# Refining a nanobody against the ribonuclease P protein

The target is the protein component of ribonuclease P, the enzyme that trims precursor tRNAs, from an unclassified Anaerolineae bacterium. The site spans several strands and their neighbouring helices and loops, mixing nonpolar side chains with many arginines.

Target sequence: MERRHRLTCSRQFQEVRRRGRSWSHPLLVLLALGNSLPYSRFGFLVGKRIGKAVMRNRVKRWMREAMRSRLADVFPGWDVVLIARAPIVRADLSNIKQALDSLLRQAGLMPEMPKTPHVTK

Starting nanobody (VHH): QVQLQESGGGLVAAGGSLRLSCAASGNTSSINNMGWYRQAPGKERELVASIMRDGTTFYADSVKGRFTISRDNAKNTVYLAMASLKPEDTAVYYCAAEPNYYSGYSPDDDDANMYWGQGTQVTVSS

Here is the predicted structure of the unmutated complex.
Amino acid sequence: MERRHRLTCSRQFQEVRRRGRSWSHPLLVLLALGNSLPYSRFGFLVGKRIGKAVMRNRVKRWMREAMRSRLADVFPGWDVVLIARAPIVRADLSNIKQALDSLLRQAGLMPEMPKTPHVTK
Amino acid sequence: QVQLQESGGGLVAAGGSLRLSCAASGNTSSINNMGWYRQAPGKERELVASIMRDGTTFYADSVKGRFTISRDNAKNTVYLAMASLKPEDTAVYYCAAEPNYYSGYSPDDDDANMYWGQGTQVTVSS
């Protein structure tokens, strides 16, 4: 994920958490706040409740992977924070991707239909 | 406020089946997620299955293929059909519901942002 697409400092995270709107799935919460940039930025929070450092790093890596696979489909102009919820420790990457798709659509950050070429469902 | 009432728990032999029901009442138009959590003695509460308003489901690996969650939006009721029950499925099962979105979400207060039922005991004898 390119550096420009990363939320990098505590202030940016705090702004989204304080002012953003949230959408929930059993595995993840998505927070979003409009920005004035021609691109969207993403941050990932995995709290101590998720587990030890090895587990938290694994979960964070999967959340980043899931978001990377959707980056082209997300509308510009949003600061987005994903927060892991406790059930995520028993999920796989496929579960996390499905959760992310649902949240992005509910939040209006992704088109209802993929913009990939002429694919039938 | 939303109130959740579970029913359908009980004692069953291994290999048996049960169907849990959870009826929601009150201000139910704001509810998006509904689902079932369970807590066995000495263990943390864990997600079993969930269903969103749009029909999207999630199942824990330990119950996949054996449990089916469904939702009757007209009755504001969620069901958990449990088949091929094992002794390790023994737990108190809690219905849970979650609003479509929140203001001011905090990960430290995750359970406090949800509505919970009182729980129903499921006991699977070996």

Numbering is sequential along each chain and follows no antibody scheme. All structures, and all gains, losses and neutral effects, are computed estimates rather than measurements.

In the starting binder, framework L47 and CDR2 residues S50, M52 and F58 cover the region around target H25, P26 and L27, while framework E46 pairs with target R90. CDR3 lies across the strands and reaches target R85. Each variant is made from the running best, initially this design, and compared with it.

## 1. E98G+Y101K

Predicted affinity decreases sharply. In the starting CDR3, E98 rests against target S24 and forms a salt bridge with target R85, while Y101 grazes target R21 and S22. The variant cannot be placed reliably. Removing an acid while adding a lysine may suit this basic surface poorly, but neither replacement is tested alone.

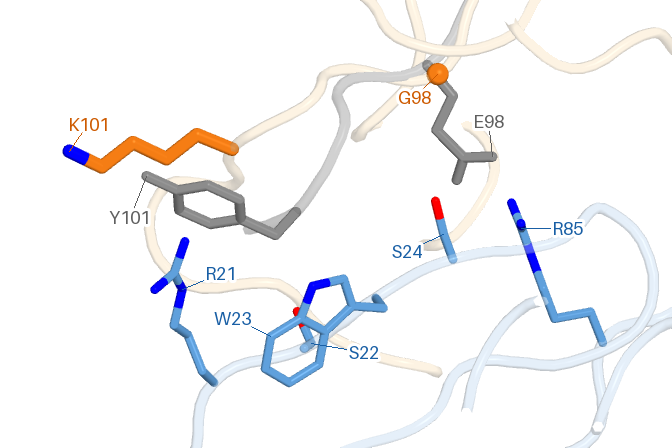
E98G+Y101K overlaid on the earlier pose, with old side chains gray, new ones orange and target R21, S22, W23, S24 and R85 blue. In every panel, a dashed line is a polar contact in that particular model; the description keeps to bonds found in a majority of the models.

## 2. F58V+Y102F+D108G

This variant ranks worse. Originally, CDR2 residue F58 contacts target L27 and N95; in CDR3, Y102 hydrogen-bonds through its backbone to target S22, and D108 brushes target R49. Valine shrinks a nonpolar side chain, phenylalanine drops a hydroxyl and glycine removes a charge. With no dependable structure, it is unclear which matters.

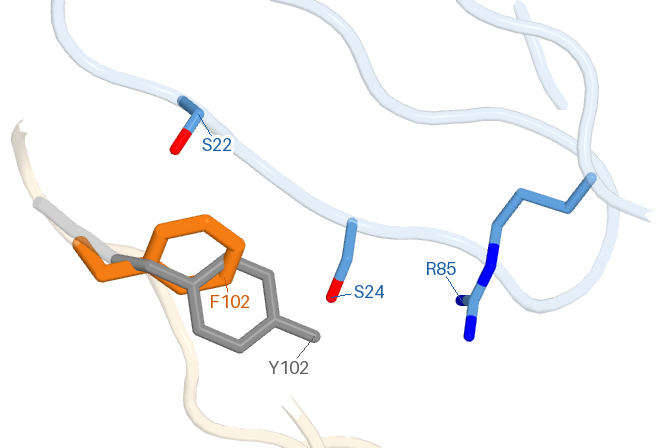
Y102F beside target S22, S24 and R85.

## 3. F58R+E98S+N100H

The predicted effect is strongly negative. The binder gives up the ring that meets target L27 and the acid that pairs with target R85; CDR3 residue N100 had only skimmed target S22 and W23. No convincing complex emerges. An arginine in a partly nonpolar setting, together with a more positive net charge, may be responsible.

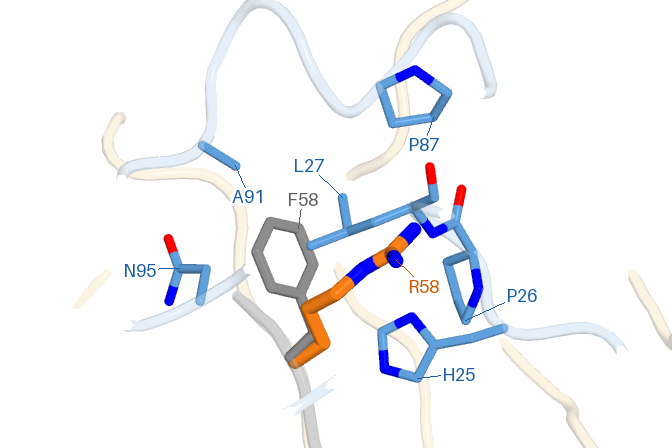
F58R overlaid on the earlier pose, among target H25, P26, L27, P87, A91 and N95.

## 4. N33E+S50M

By the model, this variant is much less likely to bind. N33 in CDR1 lightly touches target S24, H25 and P26, and binder S50 sits against that same proline. Both replacements are longer, so crowding is plausible, although the variant's placement is too uncertain to show it.

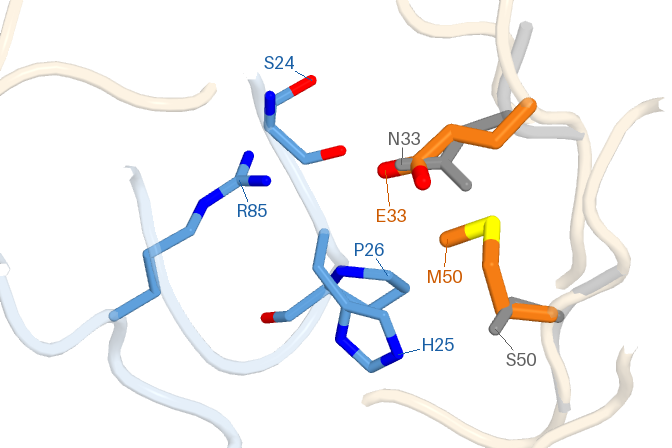
N33E+S50M overlaid on the earlier pose, near target S24, H25, P26 and R85.

## 5. N100I+Y105F

The pair is predicted to be neutral and is not carried forward. Binder F105 keeps the tyrosine's contacts with target V29 and I83 and adds a hydrogen bond from its backbone to target R17. Binder I100 remains marginal, just reaching target S22. The tyrosine hydroxyl appears dispensable in this setting.

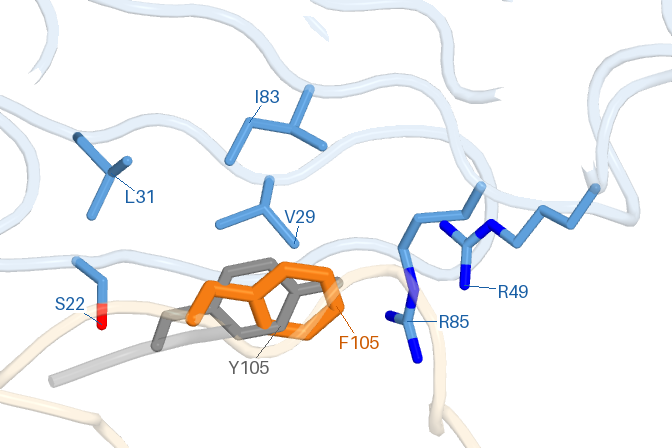
Y105F with target S22, V29, L31, R49, I83 and R85.

## 6. Y102L+Y105H

Predicted affinity decreases greatly. The two CDR3 tyrosines had supplied a backbone hydrogen bond to target S22 and nonpolar contact with target V29 and I83. Their replacements leave the complex poorly defined. Since leucine could make the same backbone bond and histidine retains a ring, the old contacts do not readily explain so large a loss.

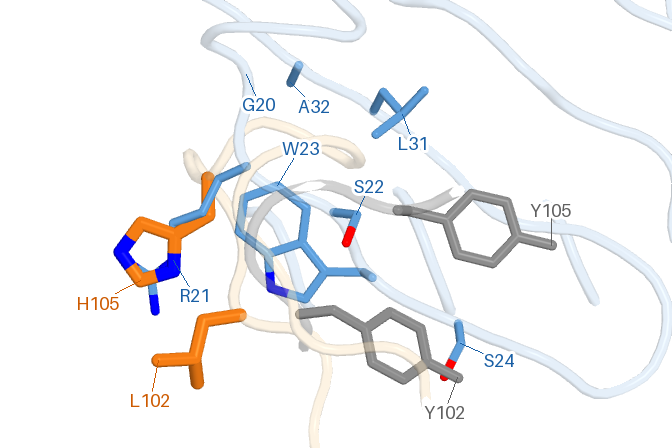
Y102L+Y105H overlaid on the earlier pose, with target G20 through S24, L31 and A32.

## 7. Y101I+Y102F+D110K

This combination is predicted to be deleterious. Binder D110 had formed a salt bridge with target R85, and lysine puts a like charge in its place. Repulsion is a reasonable inference, but there is no trustworthy pose, and the two tyrosine replacements near target S22 may contribute.

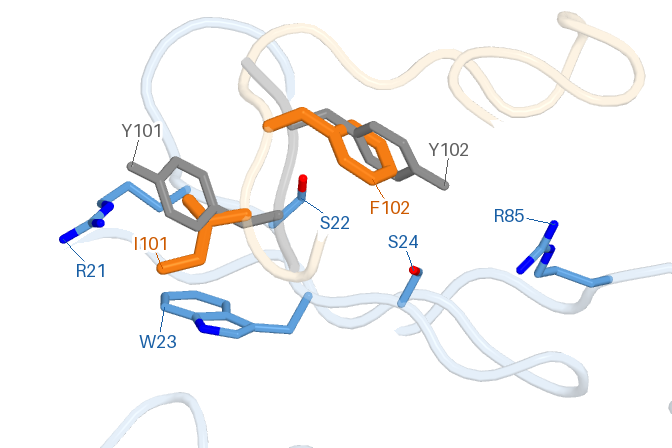
Y101I+Y102F near target R21, S22, W23, S24 and R85.

## 8. Y102H+Y105R

The variant ranks about the same, so the running best stands. Binder R105 has no steady contact where tyrosine met target V29 and I83. However, binder H102 now lies against target R21 and hydrogen-bonds to it. Binder D54 also gains a hydrogen bond to target S102, and the binder's D110 backbone gains one to target R85. These additions may offset the lost packing.

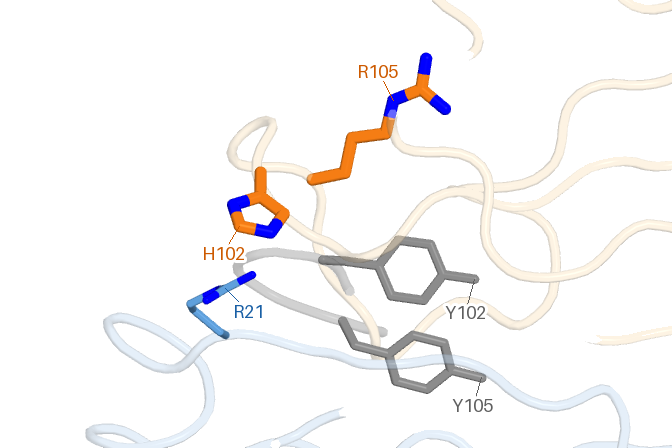
Y102H+Y105R near target R21, with the old binder overlaid on the new pose.

## 9. E98R+Y105N

A large decrease in predicted affinity follows. The binder's E98, a partner of target R85, becomes positive, and the ring covering target V29 and I83 becomes a short amide. Charge repulsion combined with reduced nonpolar contact could explain why the model settles on no reliable arrangement.

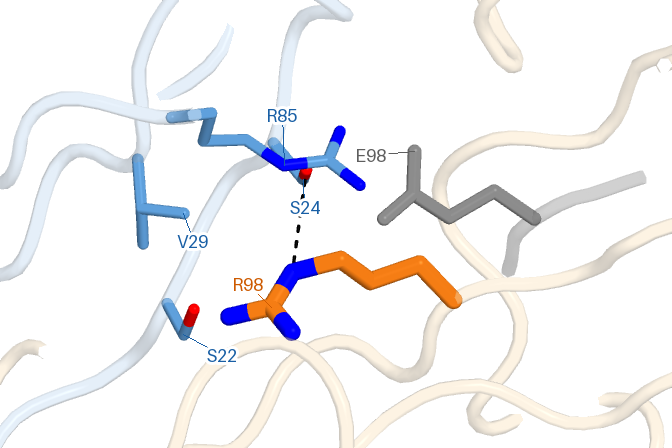
E98R with target S22, S24, V29 and R85.

## 10. F58V+N100K+Y105I

Predicted affinity is essentially unchanged, and the variant is set aside. Binder V58 shifts to target P26 and binder I105 to target L31, while binder K100 only grazes target S22. Binder E98 loses its packing against target S24, but binder P107, D108 and D110 gain contacts with target L45, K48 and R85, respectively. The interface seems to accommodate these smaller nonpolar residues by redistributing contacts.

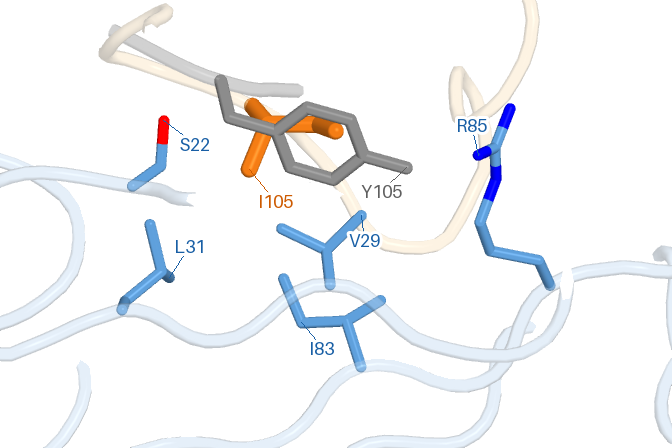
Y105I among target S22, V29, L31, I83 and R85.

## 11. N33T+S50L+D108A

The predicted effect is negative. Binder N33 and S50, both beside target P26, become branched residues, and binder D108 loses its charge near target R49. The new contacts cannot be assigned with confidence. As with S50M, extra bulk beside the proline may hurt, though neither variant isolates it.

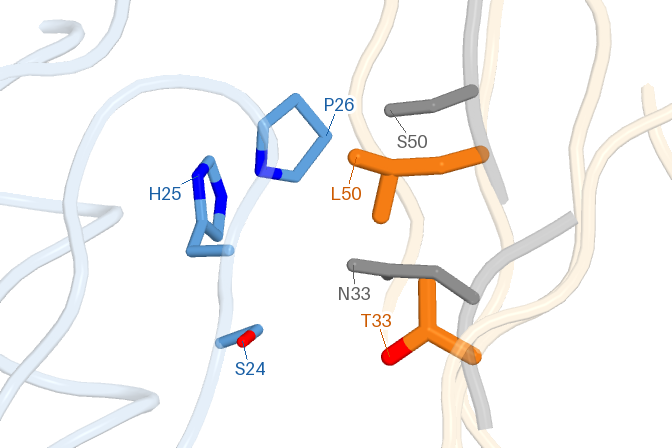
N33T+S50L beside target S24, H25 and P26.

## 12. P99V+Y102I+S103G

Predicted affinity increases greatly, and this variant becomes the running best. In CDR3, I102 leans on target R21, replacing the tyrosine's backbone bond to target S22. G103 makes a backbone-to-backbone hydrogen bond with target G20, where serine had no steady contact. V99 lacks even the proline's faint contact with target S24.

Elsewhere, binder N32 meets target W23 and binder D54 hydrogen-bonds to target S102, while the salt bridge from binder E46 to target R90 disappears. Glycine's flexibility and the removal of proline may let the loop align with the target's backbone, but the three replacements share the credit.

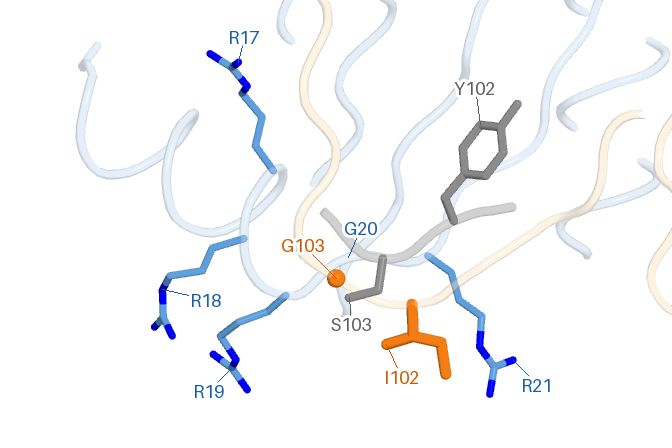
Y102I+S103G along target R17 through R21, with the old binder overlaid on the new pose.

## 13. D54S+I102M+D110K

Against the new running best, this variant ranks far worse. Binder D54 had a hydrogen bond to target S102 and a salt bridge to target R105, binder D110 paired with target R49 and R85, and binder I102 contacted target R21. No reliable complex remains. Losing both acids, one by charge reversal, is a likely cause, with methionine's role unresolved.

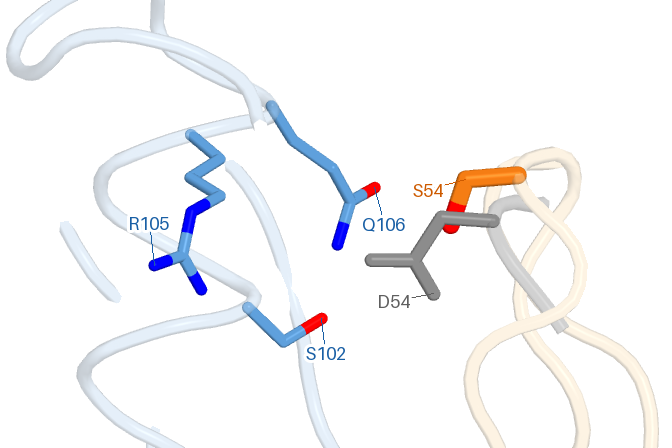
D54S near target S102, R105 and Q106.

## 14. N100Q+D110P

The model makes this variant less likely to bind. Binder Q100 gains a hydrogen bond to the backbone of target S22. Binder P110 touches target R85 but cannot keep the aspartate's salt bridges, although binder D111 takes over the one to R85. Binder L47 gains target P87, while binder N32 and D54 lose target W23 and S102, respectively. The losses apparently outweigh the gains.

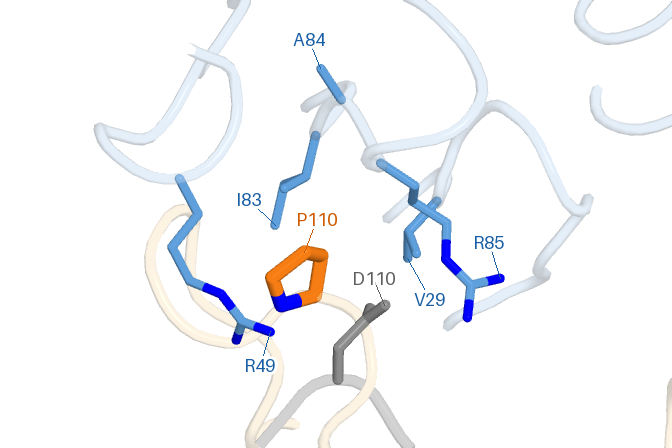
D110P with target V29, R49, I83, A84 and R85.

## 15. E98Q+G104Q

These replacements are predicted to be strongly deleterious. Binder Q98 stays against target S24 and exchanges the salt bridge with target R85 for a hydrogen bond. Binder G104 had bonded to the backbones of target R17 and R18, whereas glutamine merely rests against R18. The bond from binder G103 to target G20 also vanishes. This close backbone approach may need glycine, though G104Q is not isolated.

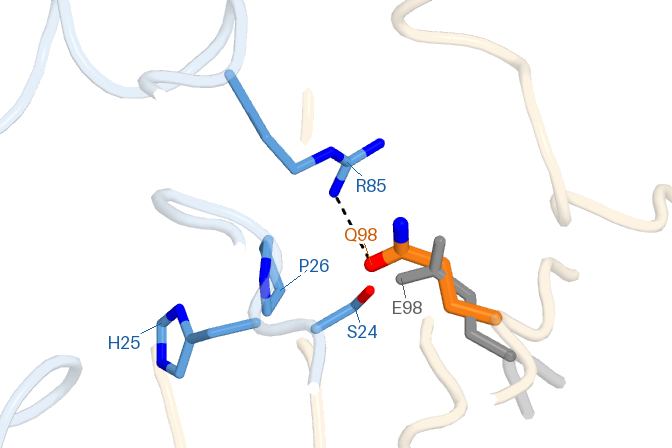
E98Q beside target S24, H25, P26 and R85.

## 16. N33K+Y105Q+D110N

Predicted affinity decreases steeply, and the binder adopts a different pose. Its K33 loses the asparagine's hydrogen bond to the backbone of target S24. Its Q105 still bonds to target R17 but abandons target V29, L31 and I83, and its N110 only brushes target I83, with the salt bridges gone. Weakening several anchors together probably accounts for the shift.

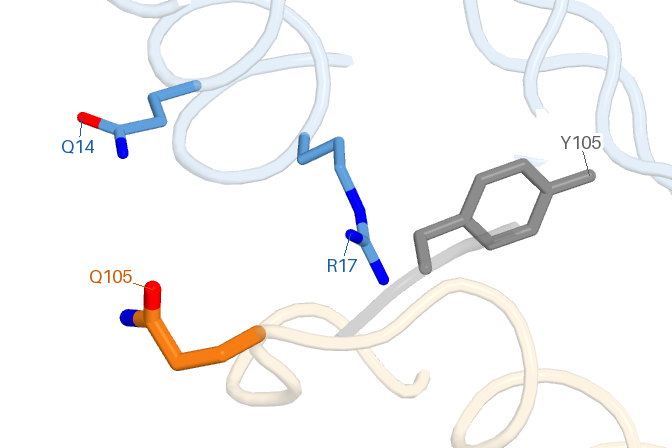
Y105Q near target Q14 and R17, with the old binder overlaid on the new pose.

## 17. T56L+E98G

The predicted effect is positive, and both replacements join the running best. In CDR2, L56 lies against target Q98, whereas threonine met target S102. Binder G98 gives up the salt bridge to target R85, and binder D54 loses its bridge to target R105. In exchange, CDR1 engages differently: N32 leaves target W23 and hydrogen-bonds to target Q106, while N33 gains contacts with target S24 and P26.

E98G was also part of the much poorer variant 1. Its effect may depend on the remodelled CDR3, or the accompanying replacements may explain the difference.

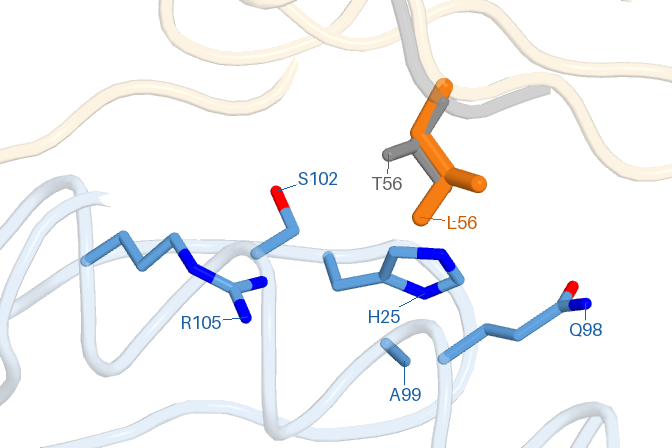
T56L among target H25, Q98, A99, S102 and R105.

## 18. L56T+N100D

This variant ranks far worse and is not kept. Binder T56 loses the leucine's contact with target Q98 and scarcely reaches target S102. Binder D100 stays against target W23 and gains a salt bridge with target R21, but lacks the asparagine's hydrogen bond to the backbone of target S24. Binder N33 also loses a bond to that serine, although binder N113 gains one to target S22. Aspartate's side chain cannot donate hydrogen bonds as an amide does, which may matter alongside the lost leucine.

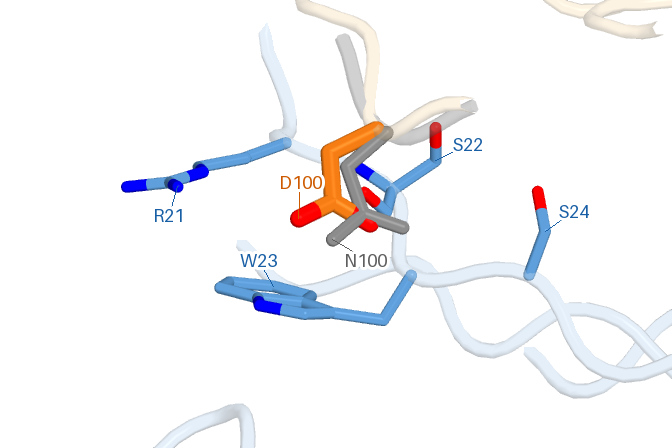
N100D with target R21, S22, W23 and S24.

## The final design

The overall best is variant 17, carrying T56L+E98G+P99V+Y102I+S103G. It ranks far better than the start, and its interface is predicted with confidence.

Final sequence: QVQLQESGGGLVAAGGSLRLSCAASGNTSSINNMGWYRQAPGKERELVASIMRDGLTFYADSVKGRFTISRDNAKNTVYLAMASLKPEDTAVYYCAAGVNYIGGYSPDDDDANMYWGQGTQVTVSS

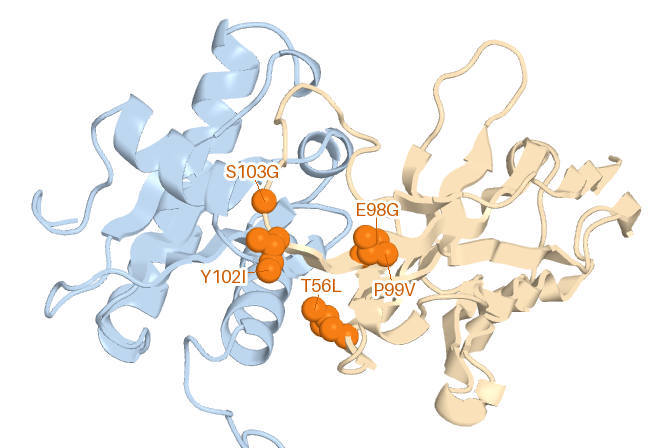
The final complex, with the target pale blue, the binder pale orange and side chains that differ from the start as orange spheres.

## What this target wants from a binder

Because replacements came in groups, preferences at single positions are inferences. The predictions favor a CDR3 that follows the target's backbone: binder Y101, G103 and G104 bond to target S22, G20 and R17, with nonpolar I102 against target R21. Binder Y105 covers target V29, L31 and I83. Phenylalanine, isoleucine and even arginine appear there in neutral variants, each accompanied by new contacts.

Around target S24 and P26, the predictions favor amides at binder positions 32, 33 and 100 and a small residue at 50. Nonpolar binder L56 and F58 suit the helix bearing target Q98 and N95. Aspartate is favored at binder positions 54 and 110, where it makes hydrogen bonds in the final model, whereas binder position 98 can do without an acid in the final loop.

The predictions argue against bulk at binder positions 50 and 104, positive charge at 98 or 110, and removing several anchors at once. Although the site is rich in arginine, they favor close backbone fit and well-placed hydrogen bonds over simply adding salt bridges.